Scientist: The target is a globin-sensor domain-containing protein: MAQVIDWPGRMQELADFVGLDQDGLELIQATREVVLAHGEELTASVYDNFLEFPESRRFFTDEHGDVNEDRLTRRKHSLMRWLRGSIDFQMDEDYPIRVLAMGIVHSHPPLHRSHLGSVPARFMIGTISYIQSAVADLLRREMDDPDLAMRAAAAWNKMLMLQLDIMLAGYVNEVPNEPVAGGPQYTGPGAE

The starting minibinder is: DEEEDEEEIFDYFIKLGFNIIDLLVDEFDIDDPRDLEYYLKILLKALIKSGKGKDKKESKKQLKKALKIFKKIIKNYLKNN

A model of the two together, with the target as the first chain:
Amino acid sequence: MAQVIDWPGRMQELADFVGLDQDGLELIQATREVVLAHGEELTASVYDNFLEFPESRRFFTDEHGDVNEDRLTRRKHSLMRWLRGSIDFQMDEDYPIRVLAMGIVHSHPPLHRSHLGSVPARFMIGTISYIQSAVADLLRREMDDPDLAMRAAAAWNKMLMLQLDIMLAGYVNEVPNEPVAGGPQYTGPGAE
Amino acid sequence: DEEEDEEEIFDYFIKLGFNIIDLLVDEFDIDDPRDLEYYLKILLKALIKSGKGKDKKESKKQLKKALKIFKKIIKNYLKNN
């Protein structure tokens, strides 16, 4: 495929660069029971945090400023699915495309809500940081071995950065010479 | 050879397009056929390297061909849900 981007190869290249190998994946998988036991609390806290800031809250309110509880519930459920997929992280052909889709649906508002604009890239970055910190705190509290908890949290951070790289592709002009349709146009020193 | 390369790119878009539609419906709860077509176009286009010349023109040609097919598929898919 002469002109096809190798998203799985991109994710693997960054995995090699940050040192996320099979041992790291096994560390993440070892956190499964601890993280999933607290998954509802973790996902709720992410969205509670979004509601605290006007620029993120607006994605979850109706035209009167009232929180759309059905949308919020569906988004918490989607985040729980993402959490499970992240724990079972595997480098296959489909996973990087799923991550890319997550970035694109946030960087490109659906047609019926185009007036909202993109979710700002800084909130994607901030959410990953929030989740990494929350997972690290959870592992520190709940795991008996503090050295294992620290190494697992580091492995989580590496895996989250692999996802963040691809999630941001819709915001950064990673495909030279064409902006992503409906997304922000990067024309300054921060464009990459 | 060129005809065979064109069919290979087309078949790739068809295969991924089905996977992407399932993903958009099942993982992201996208149920409007116009939104599905919109995101499918963006996602398939994101698989293509930026550039100029023959390879870019060929990829865009095959993308347009695949998207015409998926417009019908998306319409029927949501009608049966």

All structures and binding effects here are computed rather than measured.

The first round is p.Tyr12Leu. Binder Tyr12 rests against target Met1 and Val4. Should this mutation be avoided?

Colleague: Not necessarily; it's predicted to be neutral. Leucine keeps target Val4 but loses Met1, so the aromatic ring seems dispensable. The starting design remains the template, the best design so far, on which each round builds.

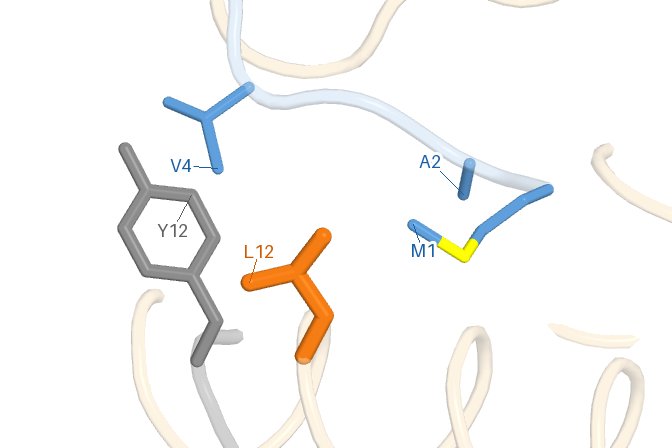
Binder p.Tyr12Leu, with the old side chain gray, the new one orange, and target Met1, Ala2 and Val4 blue. Throughout, dashed lines are the polar contacts of just the one model drawn; the text follows the consensus of the predictions, so the two can differ.

Scientist: Next come p.Asp29Glu and p.Lys49Met together. Binder Asp29 only grazes the target, while Lys49 contacts target Gln3, Val4 and Ile5, sharing a backbone hydrogen bond with Gln3. Summarise the binding consequence.

Colleague: Reduced predicted binding. Binder Glu29 gains salt bridges to target Arg74 and Arg81, but Met49 keeps only target Ile5. A looser hold on the target's N-terminus may outweigh the new bridges, though neither mutation is isolated.

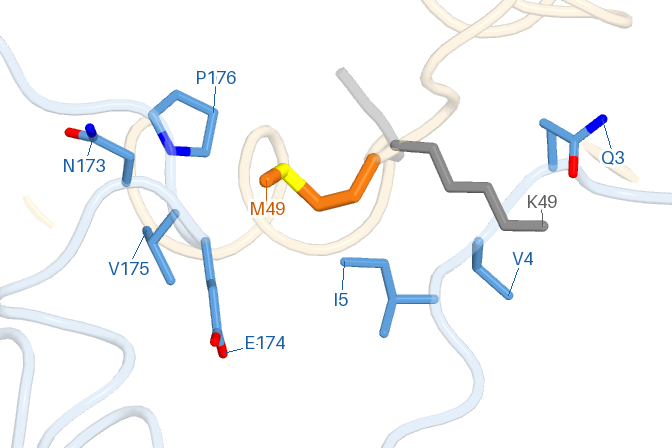
Binder p.Lys49Met with target residues including Gln3, Val4 and Ile5.

Scientist: Binder Glu27 makes a salt bridge and a backbone hydrogen bond to target Arg81. True or false: p.Glu27Gly weakens binding.

Colleague: False; predicted binding barely shifts. The glycine backbone bonds to target Arg75 and Ser78, and binder Asp26 takes over the salt bridge, which may compensate.

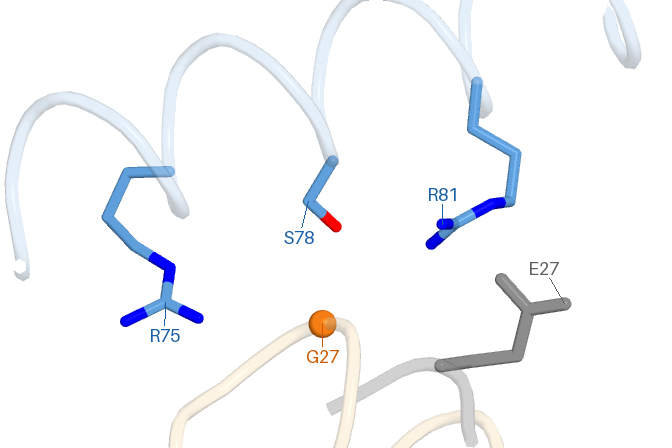
Binder p.Glu27Gly with target Arg75, Ser78 and Arg81.

Scientist: Now p.Glu27Leu with p.Asp35Ser. Binder Glu27 pairs with target Arg81; binder Asp35 lies against target Pro110 and hydrogen-bonds to His112 and the Leu111 backbone. Claim: variant and template bind about equally. True or false?

Colleague: False; the variant is predicted to bind worse. Binder Leu27 touches target Met102 and makes backbone bonds to Ser78 and Arg81, while binder Ser35 loses both of the aspartate's hydrogen bonds. Since glycine is tolerated at 27, the short serine is the likelier cause.

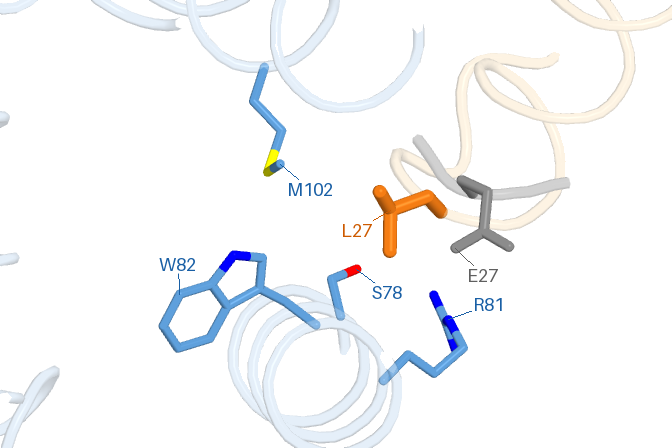
Binder p.Glu27Leu with target Ser78, Arg81, Trp82 and Met102.

Scientist: Categorise p.Glu27Val, which again replaces the partner of target Arg81: affinity-enhancing, affinity-reducing or affinity-neutral.

Colleague: Affinity-neutral, as modelled. Valine cannot form the salt bridge, but its backbone bonds to target Ser78 and Arg81. The charge at this position appears optional.

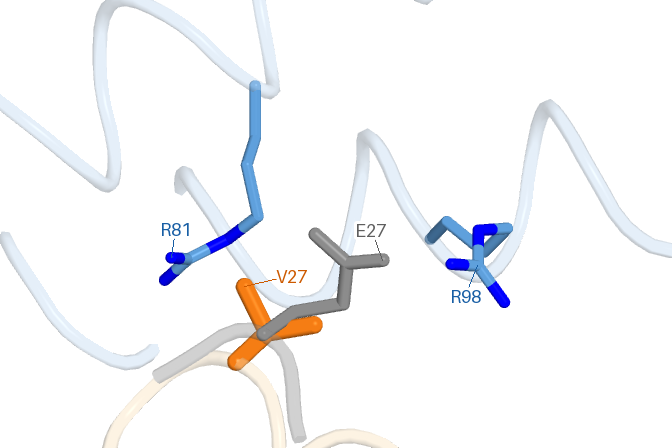
Binder p.Glu27Val with target Arg81 and Arg98.

Scientist: Binder Lys56, in helix 3, has no stable target contact. I'm worried p.Lys56Asn might wreck binding. Should I be?

Colleague: No, it seems to leave predicted binding alone. Asparagine just brushes target Gln3, probably too lightly to matter.

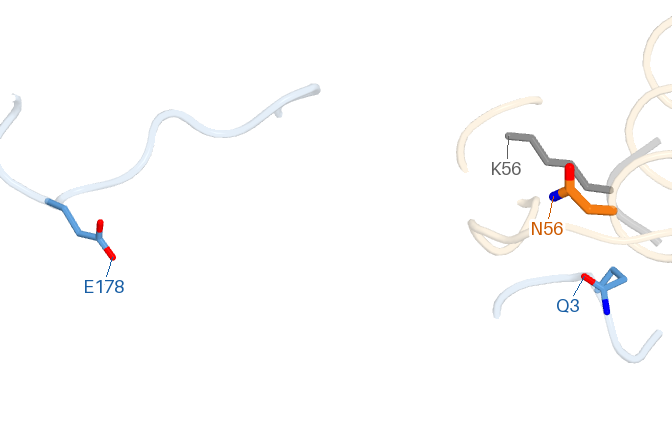
Binder p.Lys56Asn with target Gln3 and Glu178.

Scientist: Binder Asp29, in a loop, skims target Arg74, Arg75, Ser78 and Arg81. Should p.Asp29Gln be avoided?

Colleague: Not necessarily; the prediction is neutral. Glutamine makes only glancing contact with target Arg74 and Arg81, and the lost charge apparently contributes little in this template.

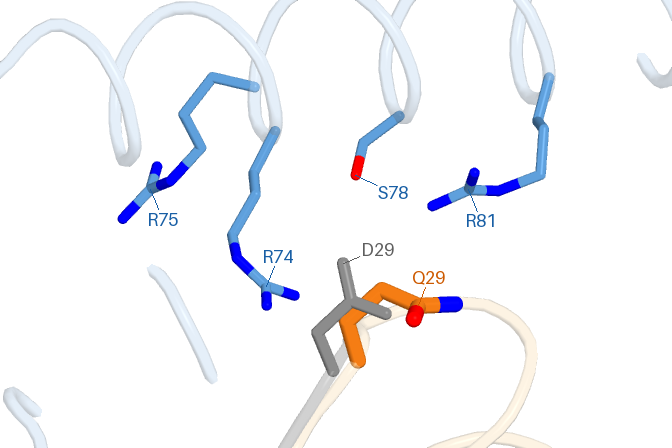
Binder p.Asp29Gln with target Arg74, Arg75, Ser78 and Arg81.

Scientist: Take p.Tyr12Glu with p.Asp35Leu. Binder Tyr12 contacts target Met1 and Val4, and binder Asp35 holds the target's Pro110–His112 loop. Summarise the effect on binding.

Colleague: Reduced binding is expected. The binder shifts position, with Glu12 still against target Met1 and Val4. Binder Leu35 touches target Pro110, but its side chain cannot hydrogen-bond. That loss is a plausible cause, although the new charge at 12 could contribute.

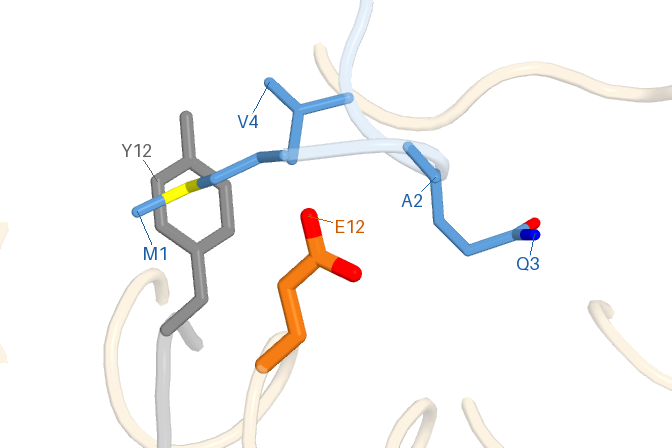
Binder p.Tyr12Glu with target Met1, Ala2, Gln3 and Val4.

Scientist: Now p.Lys15Tyr accompanies p.Asp35Leu. Binder Lys15 hardly reaches target Glu93, while binder Asp35 bonds to that same loop. True or false: this pair makes a weaker binder.

Colleague: True, it is predicted to be weaker. Binder Tyr15 merely grazes target Asp94, and Leu35 again keeps only target Pro110. Every variant replacing binder Asp35 fares worse, which suggests its hydrogen bonds matter, though each carries a second mutation.

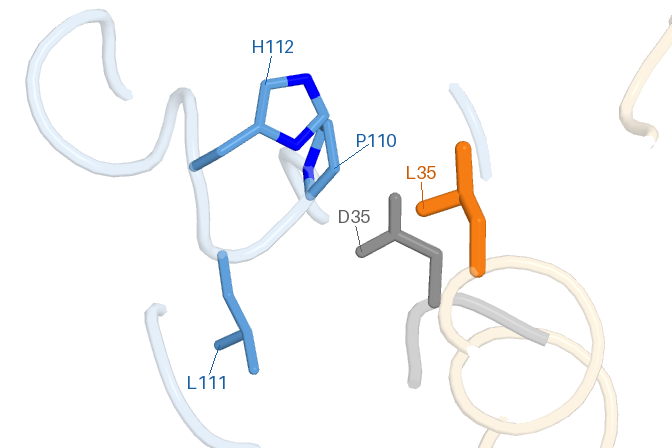
Binder p.Asp35Leu with target Pro110, Leu111 and His112.

Scientist: Back to binder Lys56, which has no lasting target partner. Claim: p.Lys56Glu and the template bind about equally. True or false?

Colleague: True, about equally in the predictions. Glutamate finds no steady partner either, probably explaining why reversing the charge is tolerated. The template is still the starting design.

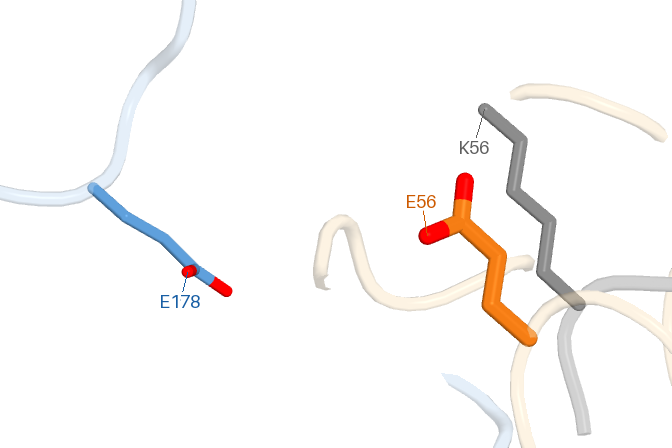
Binder p.Lys56Glu with target Glu178.

Scientist: Binder Ala46, in helix 2, makes a backbone hydrogen bond to target Trp7. Is p.Ala46Lys affinity-enhancing, affinity-reducing or affinity-neutral?

Colleague: Affinity-enhancing, by prediction, so it joins the template. The binder shifts, and lysine keeps the backbone bond while lying against target Leu100, Ile104 and Gly170 and hydrogen-bonding to the backbones of Ala169 and Val172. It likely suits the site because its long hydrocarbon stem covers nonpolar surface while its amine reaches backbone oxygens.

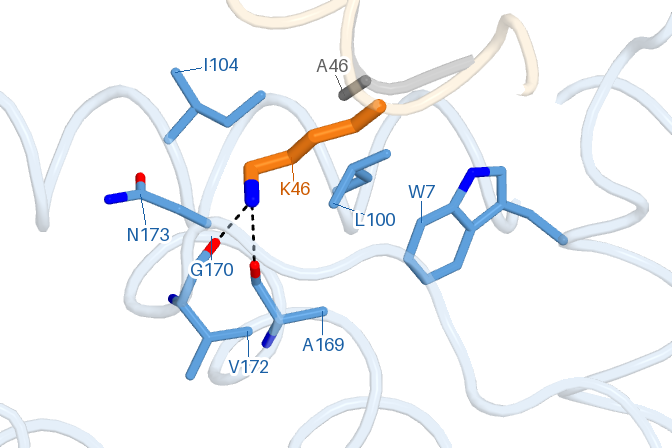
Binder p.Ala46Lys with target Trp7, Leu100, Ile104, Ala169, Gly170, Val172 and Asn173.

Scientist: Binder Phe13, in helix 1, makes no consistent target contact. Should I worry that p.Phe13Leu might wreck binding?

Colleague: No, computed binding stays about the same. Leucine doesn't engage the target either, and contacts gained and lost elsewhere may balance. The template keeps phenylalanine.

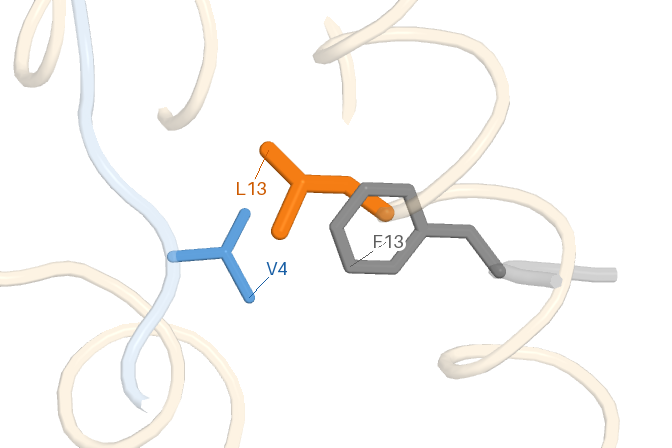
Binder p.Phe13Leu with target Val4.

Scientist: Next are p.Arg34Lys and p.Lys46Ile. Binder Arg34 brushes target Leu111; binder Lys46 bonds to target Trp7 and reaches across Leu100 and Ile104 to Ala169 and Val172. Should this pair be avoided?

Colleague: Yes, predicted binding drops. Binder Lys34 still brushes target Leu111, but Ile46 retains only target Leu100 and loses the hydrogen bonds. Position 46 is therefore the likelier cause, suggesting that hydrophobicity cannot replace reach and a polar tip.

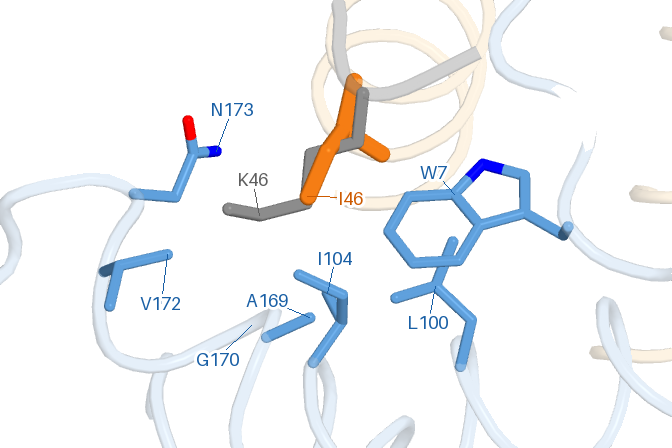
Binder p.Lys46Ile with target residues including Trp7, Leu100, Ile104, Ala169 and Val172.

Scientist: Binder Ile9, in helix 1, scarcely meets target Ala2. Summarise the binding consequence of p.Ile9Tyr.

Colleague: Enhanced predicted binding, and the mutation is carried forward. Tyrosine settles against target Met1 and Val4 and hydrogen-bonds to the Ala2 backbone. Binder Glu6 and Gln62 also gain contact with target Met1. A broad ring bearing a hydroxyl probably suits this N-terminal stretch, which offers both nonpolar side chains and accessible backbone.

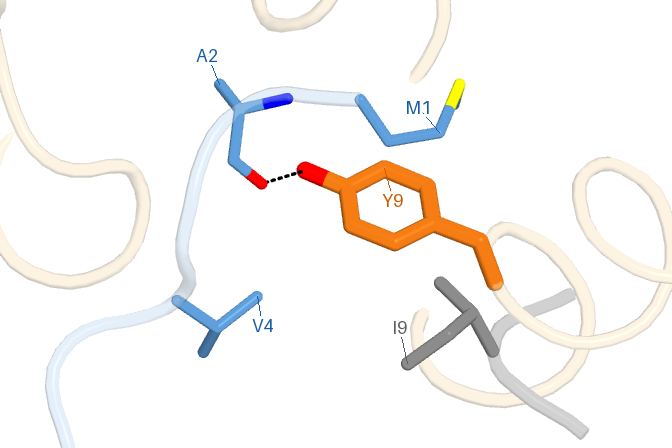
Binder p.Ile9Tyr with target Met1, Ala2 and Val4.

Scientist: Now p.Lys15Arg with p.Leu23Phe, both in helix 1. In this template binder Lys15 has no steady target contact, and Leu23 leans on target Arg98. True or false: the pair weakens binding.

Colleague: False, it is predicted to bind more strongly, and both mutations enter the template. Binder Arg15 forms salt bridges with target Glu93 and Asp94, while Phe23 covers target Arg98 and Ala101. Charge pairing and broader packing could each help, but their contributions can't be separated.

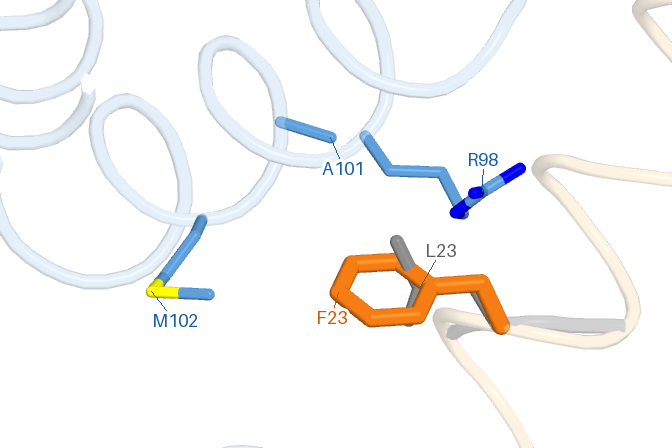
Binder p.Leu23Phe with target Arg98, Ala101 and Met102.

Scientist: Consider p.Leu43Arg with p.Gln62Asn. Binder Leu43 sits against target Ile97, Leu100 and Ile104; binder Gln62 touches target Met1 and bonds to the Ala2 backbone. Claim: variant and template bind about equally. True or false?

Colleague: False; the variant is predicted to bind far worse. No reliable arrangement of the complex emerges, so its contacts can't explain the result. Forcing a charge into a hydrophobic patch is a plausible cause, but shortening the side chain at 62 may also cost something.

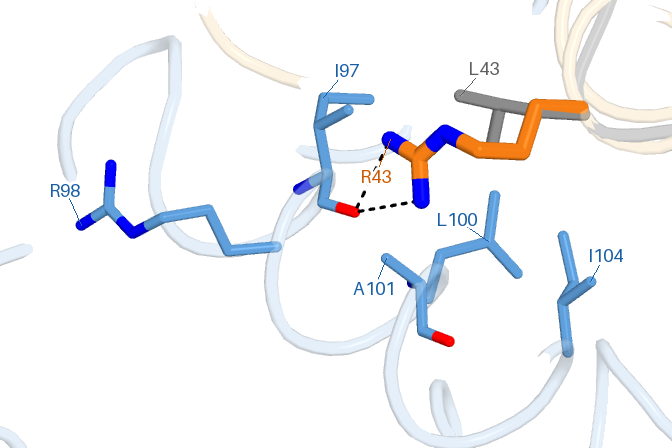
Binder p.Leu43Arg with target Ile97, Arg98, Leu100, Ala101 and Ile104.

Scientist: Binder Ile30, in a loop, contacts target Val105. Categorise p.Ile30Leu: enhancing, reducing or neutral for affinity.

Colleague: Neutral, as computed, so the template stands. Leucine only skims target Val105, suggesting that close packing from this position isn't essential.

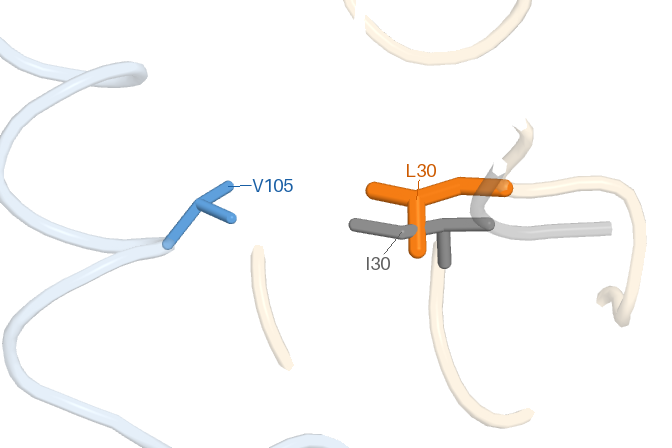
Binder p.Ile30Leu with target Val105.

Scientist: Binder Leu47, in helix 2, nestles against target Ile97 and pairs backbone to backbone with target Ile5. I'm worried p.Leu47Glu might wreck binding. Should I be?

Colleague: Yes, binding is predicted to worsen greatly. Glutamate keeps the backbone pairing and adds a hydrogen bond to target Trp7, but loses Ile97. Contacts from binder helix 1 to target Met1 and Val4 also disappear. The new bond probably cannot repay the cost of placing a charge in nonpolar surroundings.

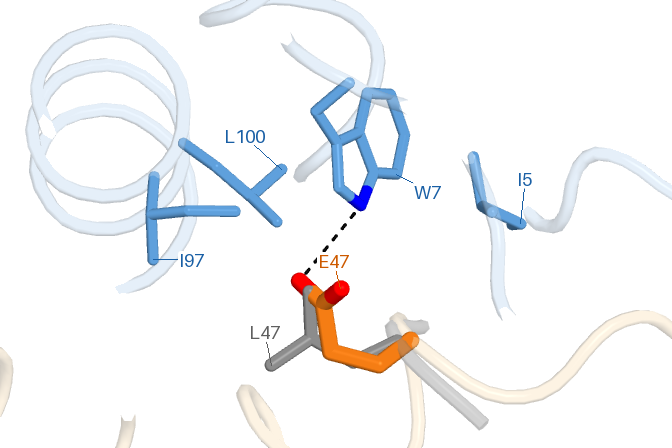
Binder p.Leu47Glu with target Ile5, Trp7, Ile97 and Leu100.

Scientist: Which design is best overall?

Colleague: The one carrying p.Ile9Tyr, p.Lys15Arg, p.Leu23Phe and p.Ala46Lys. It is predicted to bind far better than the start, with a confidently modelled interface.

Its sequence is: DEEEDEEEYFDYFIRLGFNIIDFLVDEFDIDDPRDLEYYLKILLKKLIKSGKGKDKKESKKQLKKALKIFKKIIKNYLKNN

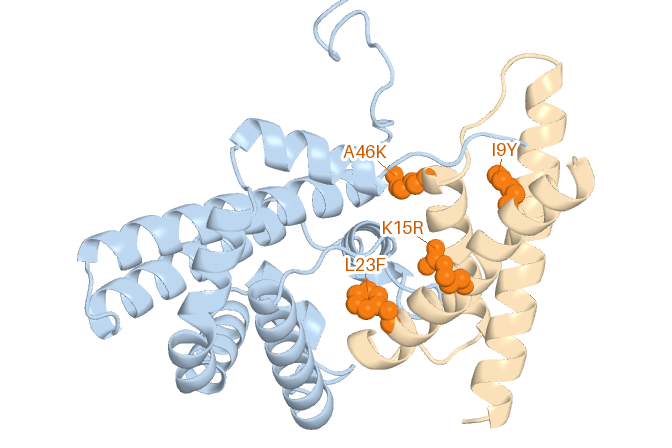
The whole final complex, with the target pale blue, the binder pale orange, and side chains that differ from the start as orange spheres.

Scientist: What does this target want from a binder?

Colleague: The predictions favor nonpolar side chains at binder positions 43 and 47, facing the patch formed by target Ile97, Leu100 and Ile104. Beside them, they favor lysine at 46, long enough to cross that surface and bond to the backbone beyond. Tyrosine at 9 suits the target's N-terminus, and aspartate at 35 appears to anchor its Pro110–His112 loop. Arginine at 15, facing target Glu93 and Asp94, and phenylalanine at 23, over target Arg98 and Ala101, are favored as a pair.

The single mutations at binder positions 12, 13, 27, 29, 30 and 56 make little predicted difference. Paired mutations suggest caution about replacing binder Asp35, Lys46 or Lys49. Above all, the predictions favor keeping charged groups off the hydrophobic patch: avoid glutamate at 47 and, probably, arginine at 43.